An antibody Fv against archaeal ribonuclease P protein component 1

The starting design is an antibody Fv that sits on archaeal ribonuclease P protein component 1 mainly through its VH loops, with VL helping at one edge. Nothing here has been made or assayed, so structures and binding effects alike are predictions.

Target sequence: MITADNIVSHEFIGLHTEIIQSTNPQVVGLNGRIINETKSMFSINTEKGVKSIAKSTNSWKFSIGGKEIVIAGSKITKRPFDRIGGKA

Starting design: VH: QVQLVQSGAEVKKPGSSVKVSCKASGGPGLLVFYSWVRQAPGQGLEYLGEVLPLLDDTNYNKKFKGRVTITADKSTSTAYMELSSLRSEDTAVYYCARDADGHSDDGSTLAYWGQGTMVTVSS VL: DVVMTQSPLSLPVTLGQPASISCRSSQSLLDKNGENKLNWFQQRPGQSPRRLIYKASNLDSGVPDRFSGSGSGTDFTLKISRVEAEDVGVYYCMQSLHSPYTFGQGTKLEIK

Folding the sequences together gives this model.
Amino acid sequence: MITADNIVSHEFIGLHTEIIQSTNPQVVGLNGRIINETKSMFSINTEKGVKSIAKSTNSWKFSIGGKEIVIAGSKITKRPFDRIGGKA
Amino acid sequence: QVQLVQSGAEVKKPGSSVKVSCKASGGPGLLVFYSWVRQAPGQGLEYLGEVLPLLDDTNYNKKFKGRVTITADKSTSTAYMELSSLRSEDTAVYYCARDADGHSDDGSTLAYWGQGTMVTVSS
Amino acid sequence: DVVMTQSPLSLPVTLGQPASISCRSSQSLLDKNGENKLNWFQQRPGQSPRRLIYKASNLDSGVPDRFSGSGSGTDFTLKISRVEAEDVGVYYCMQSLHSPYTFGQGTKLEIK
Repeated sequence: MITADNIVSHEFIGLHTEIIQSTNPQVVGLNGRIINETKSMFSINTEKGVKSIAKSTNSWKFSIGGKEIVIAGSKITKRPFDRIGGKA
Repeated sequence: QVQLVQSGAEVKKPGSSVKVSCKASGGPGLLVFYSWVRQAPGQGLEYLGEVLPLLDDTNYNKKFKGRVTITADKSTSTAYMELSSLRSEDTAVYYCARDADGHSDDGSTLAYWGQGTMVTVSS
Repeated sequence: DVVMTQSPLSLPVTLGQPASISCRSSQSLLDKNGENKLNWFQQRPGQSPRRLIYKASNLDSGVPDRFSGSGSGTDFTLKISRVEAEDVGVYYCMQSLHSPYTFGQGTKLEIK
């Protein structure tokens, strides 16, 4: 259940994303819906199956509010809980 | 469901500043835009700008650039709009609005509205 | 800024009759995906705006199906098939493709 106290845990789950830049060129263009998240990883449901991909080595494209937003994975390597009200 | 509750009415003098708050409940979201729109008495709607709380990413209507600041407090699920150098022409009801679920770019824009905050600028 | 022009600005309607409101944009509102970024809002007397329609023709949840939207590019229409007393208010179109978002002047719907 999503509440005010845990809403951050659902921020990225369900979003479609694409890797547009990476230290590993083999993953550039990988895309799908995020189905799970940990401190360092996204689990992404792609057309070729579920992939677990490190956040910090990639730049991630999202569509939010009709705008394309690119987020450096290093900005989101905290756990969902740590992002909303935890320590920096 | 999402509810937006705004701070109470304000009476201000020309040249001062006002800061209006907008507290979200039922899904405050960090990956949705919060926007501010105003309506002068008997007039239409005018967009001021927006913030994406997770990134502190803002876009302002250039008409208000330099006078408007839009912020968000992620820990309290509250967006703020501050308007400085107030003039009598700034007398209006100020609305906050939030986009729908940040998981969809379909039907997201200005889906939820606060009750409005009357700001009166008078000498 | 994109100029949004509504017509008429005042719309007296007999209860139970249809109503139609035009909105014209100074620039195309088609995005790169072929979607029209045009929204319609209703503001009842003394209330906050309420979104009725998004992407030109999609009805928001809880909005009666007597409301419909149509149009593409620069010309859009809001229709009410049978006006009811609760429909009194001001209707605004708004474009959400170009920065800043801009509203039409509003159309005041009244029962005559």

Numbering is sequential along each chain. Binder residues are marked VH or VL, and unmarked residues belong to the target.

Much of the interface is nonpolar. In CDR-H1, VH Leu30 rests against Glu11 and Ile84, VH Leu31 against Glu11, Phe12 and Ile64, and VH Phe33 against Ile64 and Lys67. From CDR-H2, VH Leu54 meets Phe12 and VH Leu55 meets Ile71. Lys67 forms a salt bridge with VH Glu50 and a hydrogen bond with VL Tyr101, while Glu68 pairs with VL Lys32. In CDR-H3, VH His103 hydrogen-bonds to the Ile13 backbone and leans on Leu15.

Each round is made from, and compared with, the baseline: the best design up to that point.

1. VH L54K + D105W underperforms the baseline in silico. VH Leu54 covers Phe12, while VH Asp105 in CDR-H3 only grazes Gly65. The variant cannot be placed reliably on the target. A charge in place of a nonpolar contact could be responsible, as could a bulky indole beside the Gly65 loop.

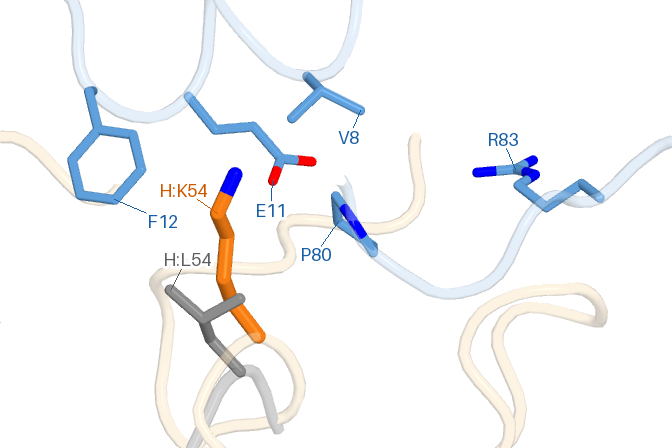
VH L54K near target Glu11, Phe12 and Arg83, with the old side chain in gray, the new one in orange and target residues in blue. These views use one predicted model apiece and draw its polar contacts as dashes; the text counts only contacts that most of the models share.

2. With VL Y101F, predicted affinity decreases. The swap removes only the hydroxyl through which this CDR-L3 residue hydrogen-bonds to Lys67, yet no well-defined binding mode remains. That suggests the polar tip helps seat the starting design in a way the bare ring cannot.

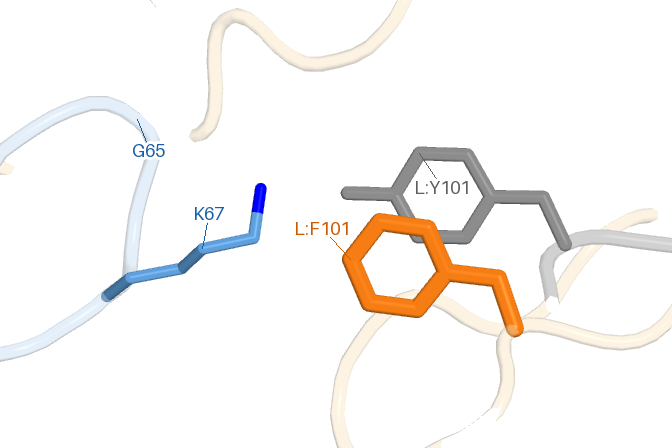
VL Y101F beside target Gly65 and Lys67.

3. VH G29I + F33D decreases predicted affinity. VH Gly29 has no consistent contact, whereas VH Phe33 lies against Ile64 and Lys67. Aspartate could in principle pair with that lysine, but the variant finds no convincing fit. Plausible causes are the loss of aromatic packing and a branched residue where CDR-H1 may need glycine's flexibility.

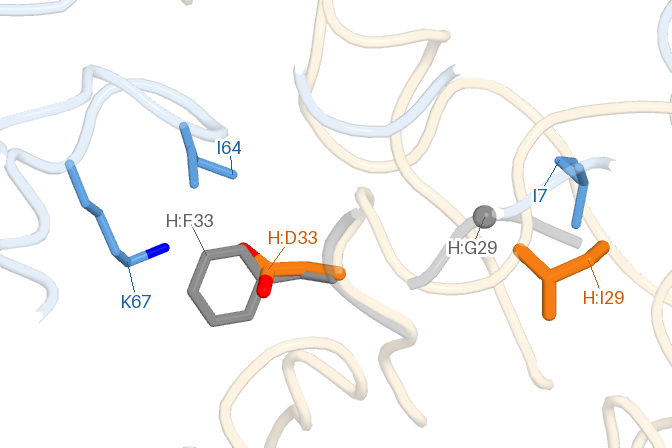
VH G29I + F33D laid onto the earlier design's pose, with target Ile7, Ile64 and Lys67.

4. VH D105Y underperforms in silico. The aspartate hardly reaches Gly65, so there is little direct contact to lose, but with tyrosine the docking becomes uncertain. A large ring here may crowd the interface or reshape CDR-H3, which would also fit the tryptophan result in round 1.

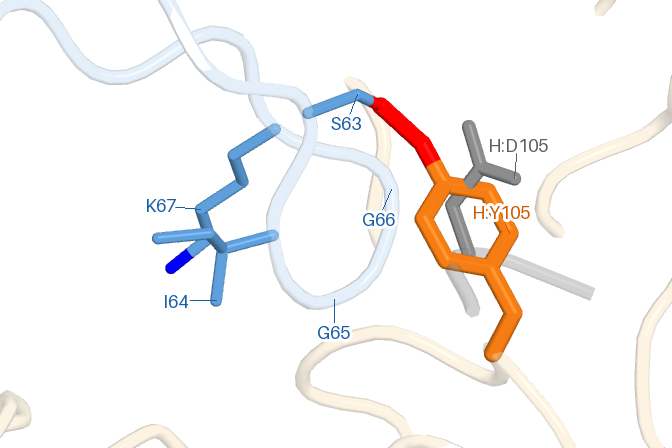
VH D105Y alongside the target stretch from Ser63 to Lys67.

5. Predicted affinity decreases for VH D99R + VL Y101H. In the baseline, VH Asp99 in CDR-H3 brushes Gly65 and VL Tyr101 bonds to Lys67; the variant's placement is too doubtful to read new contacts. Arginine adds bulk and reverses a charge, and the shorter histidine may miss the lysine. Either could account for the result.

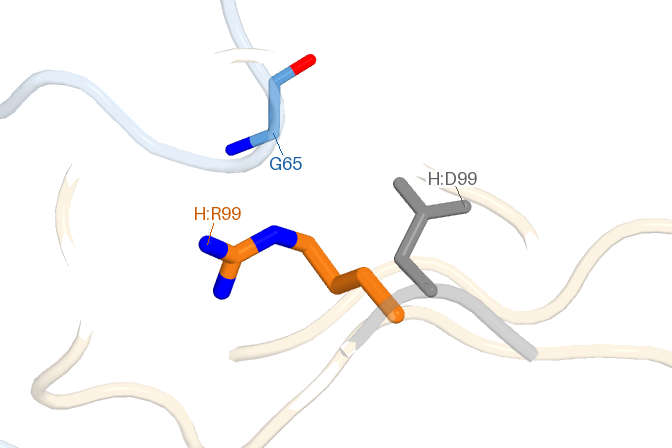
VH D99R next to target Gly65.

6. VH D105S leaves predicted affinity essentially unchanged, and the baseline keeps its aspartate. The faint contact with Gly65 disappears, and serine finds no regular partner. The negative charge therefore seems dispensable, pointing to size as the likelier problem with aromatic residues here.

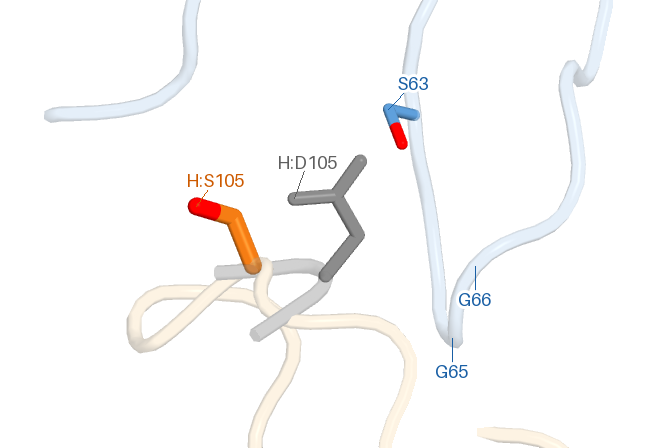
VH D105S with target Ser63, Gly65 and Gly66.

7. In silico, VH S108W underperforms the baseline. This CDR-H3 serine skims Gly65 and Gly66, and with tryptophan the Fv has no dependable position. Glycines let a partner come very close to the backbone, so there may simply be no room for an indole.

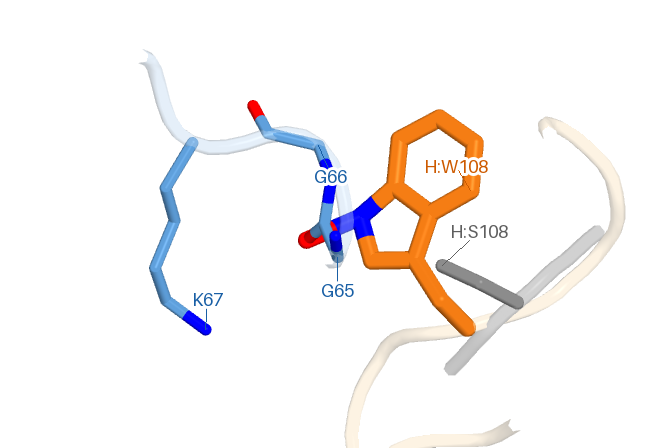
VH S108W by target Gly65, Gly66 and Lys67.

8. VH H103N + VL K32H brings a decrease in predicted affinity. VH His103 engages the Ile13 backbone and Leu15, and VL Lys32 in CDR-L1 makes the salt bridge to Glu68. No trustworthy complex emerges for the variant. Asparagine offers less packing surface, and a mostly neutral histidine is probably a poor substitute for lysine, but their effects cannot be separated.

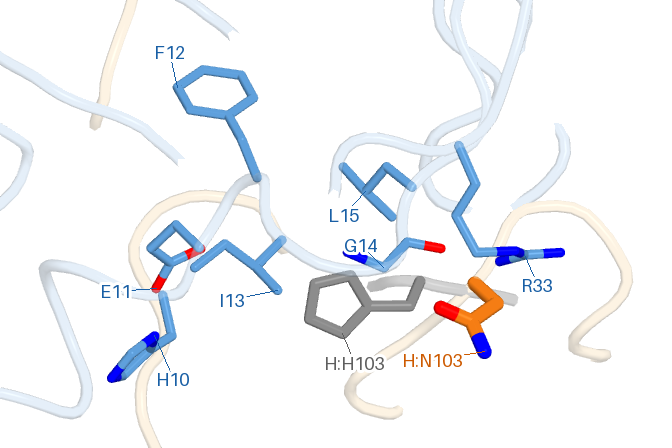
VH H103N near target Ile13, Gly14 and Leu15.

9. The pair VH L30K + L31Y underperforms in silico. Together these leucines cover Glu11, Phe12, Ile64 and Ile84, and replacing them leaves the binding mode unresolved. Any attraction between the new lysine and Glu11 apparently fails to compensate for disturbed packing or the bulk of tyrosine.

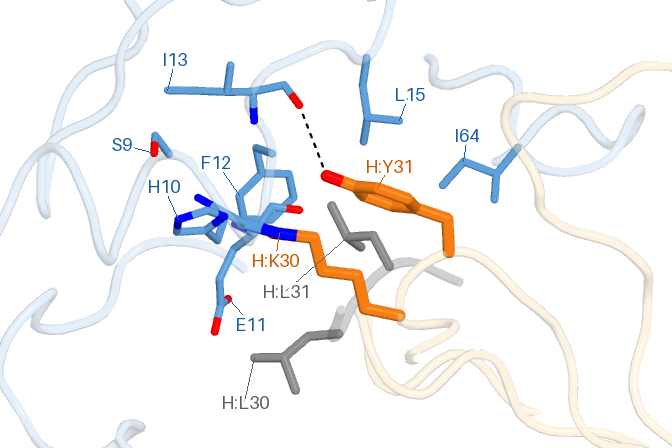
VH L30K + L31Y with target Glu11, Phe12, Leu15 and Ile64.

10. With VH D99S, predicted affinity increases greatly, and this becomes the baseline. Serine, like aspartate, makes only glancing contact with Gly65. The gains lie elsewhere in CDR-H3: VH His103 now also rests on Gly14, and VH Gly107 forms a main-chain hydrogen bond with the Gly66 backbone. A small, neutral residue near the loop's base probably lets it settle against the target better than aspartate or arginine does.

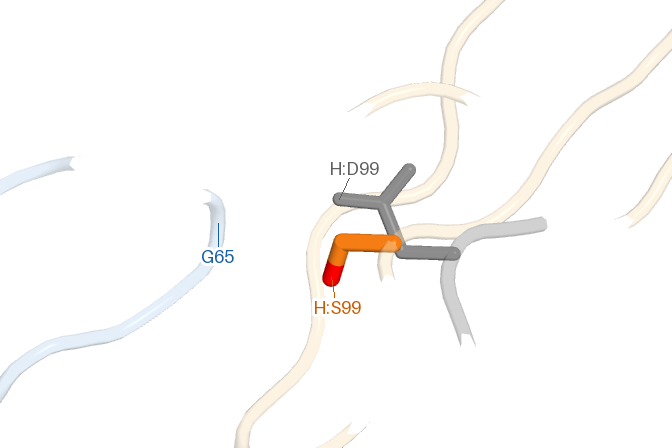
VH D99S next to target Gly65.

11. VH L31T + H103R outperforms the baseline in silico, and both swaps are carried forward. VH Thr31 trades leucine's packing against Glu11, Phe12 and Ile64 for backbone and side-chain hydrogen bonds to Glu11, plus contact with Leu15. VH Arg103 extends histidine's bonding from the Ile13 backbone to that of His10 and Glu11, and lies against Glu11 and Gly14. A hydroxyl suits a carboxylate, and guanidinium suits carbonyls at a helix end, so either swap or both may contribute.

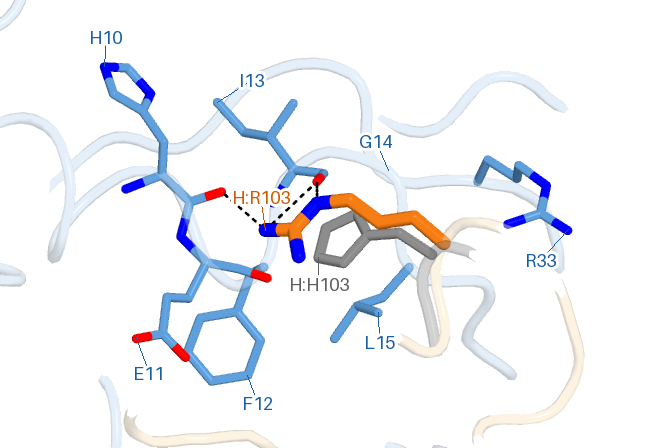
VH H103R with target His10, Glu11, Ile13 and Gly14.

12. For VH P53H + VL N33Y, predicted affinity decreases. Neither residue at VH position 53 holds a contact. VL Tyr33 hydrogen-bonds to and lies along Glu68, which the asparagine scarcely reaches, and VH Leu52 picks up Ile64. However, VH Gly29 and VH Thr31 lose their hydrogen bonds to Glu11. Those losses seem to outweigh the gains, though it is unclear which swap causes them.

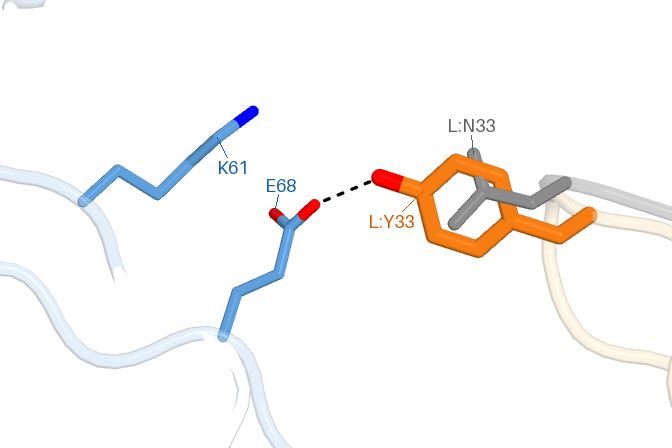
VL N33Y near target Lys61 and Glu68.

13. VH L54H + R103K underperforms by a wide margin in silico. The swaps replace the leucine on Phe12 and the arginine bonded to the backbone of His10, Glu11 and Ile13, and the resulting complex is poorly defined. Lysine keeps the charge but lacks arginine's broad array of donors, while histidine is a more polar neighbour for Phe12. Both changes may be costly.

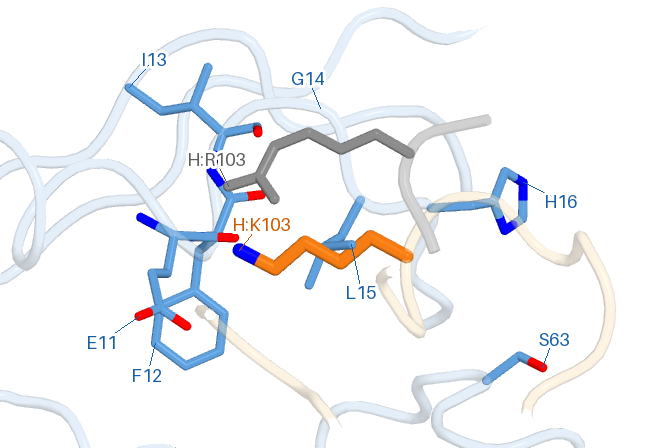
VH R103K laid onto the earlier design's pose, with target Glu11, Ile13, Gly14 and Leu15.

14. Predicted affinity decreases sharply with VH D106I + VL Y101D. VH position 106 has no lasting contact before or after. VL Tyr101, which in this baseline only brushes Gly65 and Lys67, gives way to an aspartate that salt-bridges Lys67. But VH Gly107 loses its backbone hydrogen bond with Gly65, and VL Lys32 ends up near the like-charged Lys61. The new ion pair appears too little to offset these changes.

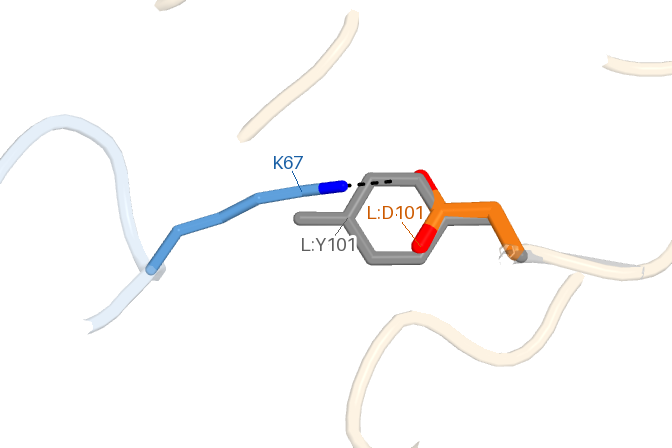
VL Y101D and target Lys67, with the old binder laid onto the new pose.

15. VH T109G performs about level with the baseline in silico and is not kept. Threonine and glycine both make only marginal contact with Gly65, so this CDR-H3 side chain seems to contribute little.

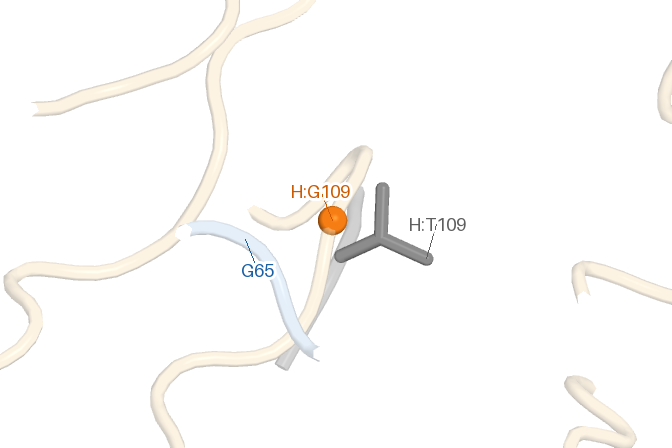
VH T109G beside target Gly65.

16. VH T31Y + L54H produces a large decrease in predicted affinity. VH Thr31 bonds to Glu11 and touches Leu15, and VH Leu54 covers Phe12; the variant has no credible docking. Tyrosine retains a hydroxyl but probably carries it too far out to mimic threonine. Both new residues appear in earlier unfavorable pairs, though neither is tested alone.

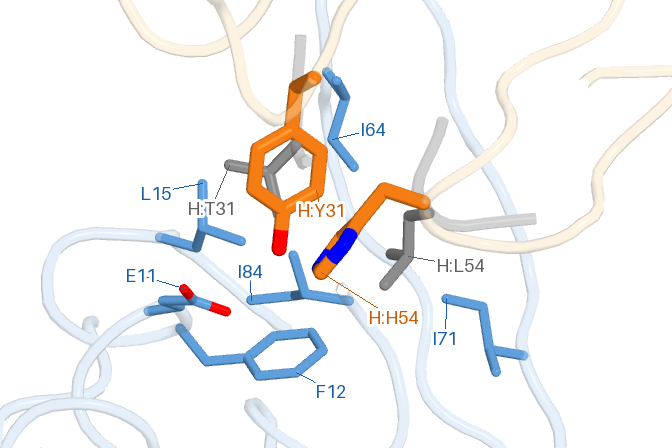
VH T31Y + L54H among target Glu11, Phe12, Leu15 and Ile71.

17. VH L30I + V32P strongly underperforms in silico. VH Ile30 still touches Glu11 but lacks the leucine's backbone hydrogen bond to it, and VH Pro32 loses valine's slight contact with Ile64. The Fv shifts, bringing VH Leu54 onto Glu11 and VH Leu55 onto Phe12 and Ile69, while VH Gly29 and VH Thr31 lose their bonds to Glu11. Proline and β-branched isoleucine both restrict the backbone, and either may distort CDR-H1.

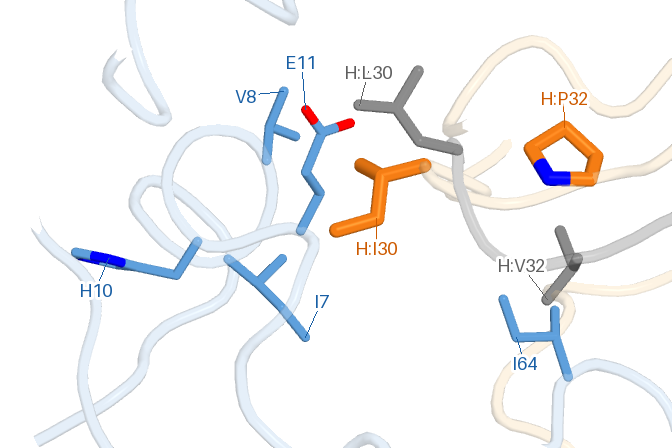
VH L30I + V32P near target His10, Glu11 and Ile64.

18. With VH D105T + G107N, predicted affinity increases, and both swaps are kept. VH position 105 makes no regular contact either way. VH Asn107 keeps the main-chain bond with Gly66, while its amide bonds to the backbone of Ser63 and Gly65 and to the Ser63 side chain. VH Arg103 also gains contact with Leu15. An amide, both donor and acceptor, suits this polar stretch, although the threonine may also help by shaping the loop.

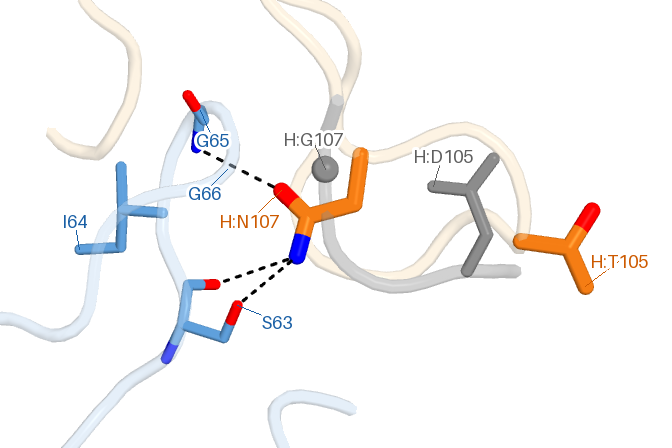
VH D105T + G107N along target Ser63, Ile64, Gly65 and Gly66.

The best design is that of round 18, carrying VH L31T + D99S + H103R + D105T + G107N with VL unchanged. It far outperforms the start in silico, and its interface is modelled with confidence.

Final design: VH: QVQLVQSGAEVKKPGSSVKVSCKASGGPGLTVFYSWVRQAPGQGLEYLGEVLPLLDDTNYNKKFKGRVTITADKSTSTAYMELSSLRSEDTAVYYCARSADGRSTDNSTLAYWGQGTMVTVSS VL: DVVMTQSPLSLPVTLGQPASISCRSSQSLLDKNGENKLNWFQQRPGQSPRRLIYKASNLDSGVPDRFSGSGSGTDFTLKISRVEAEDVGVYYCMQSLHSPYTFGQGTKLEIK

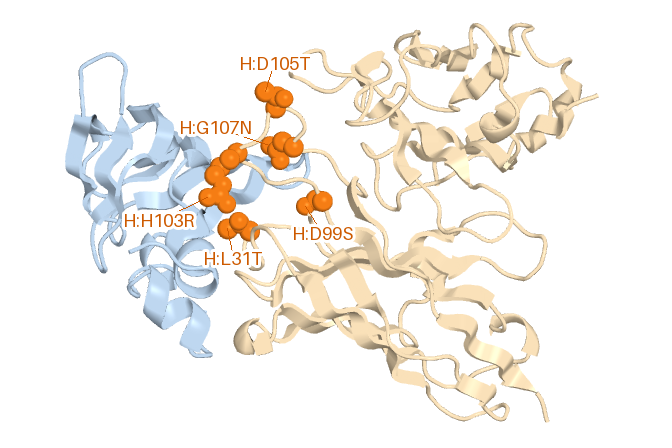
The whole final complex, with the target in pale blue, the binder in pale orange and side chains that differ from the start as orange spheres.

The predictions favor a binder that hydrogen-bonds to two parts of this target. Around Glu11, they favor an undistorted CDR-H1 offering the backbone of VH Gly29, VH Leu30 and VH Thr31, with a small hydroxyl side chain at VH position 31 and an arginine at VH position 103 reaching the Ile13 backbone. Along Ser63 to Gly66, they favor a closely seated CDR-H3 with an amide at VH position 107 and a small, neutral residue at VH position 99. That serine is the only gain traced to a single swap.

In support, the favored design keeps nonpolar side chains on the hydrophobic surface: VH Leu30 on Ile84, VH Phe33 on Ile64 and Ile69, VH Leu54 on Phe12 and VH Leu55 on Ile71. It matches charges through VH Glu50 with Lys67 and VL Lys32 with Glu68, and retains VL Tyr101, which ends up resting against Lys67.

The predictions disfavor large aromatics at VH positions 105 and 108 and, on the evidence of paired swaps, tyrosine at VH position 31 and polar residues at VH position 54. They also disfavor gaining a new contact at the expense of the hydrogen bonds to Glu11 or the Gly65 backbone.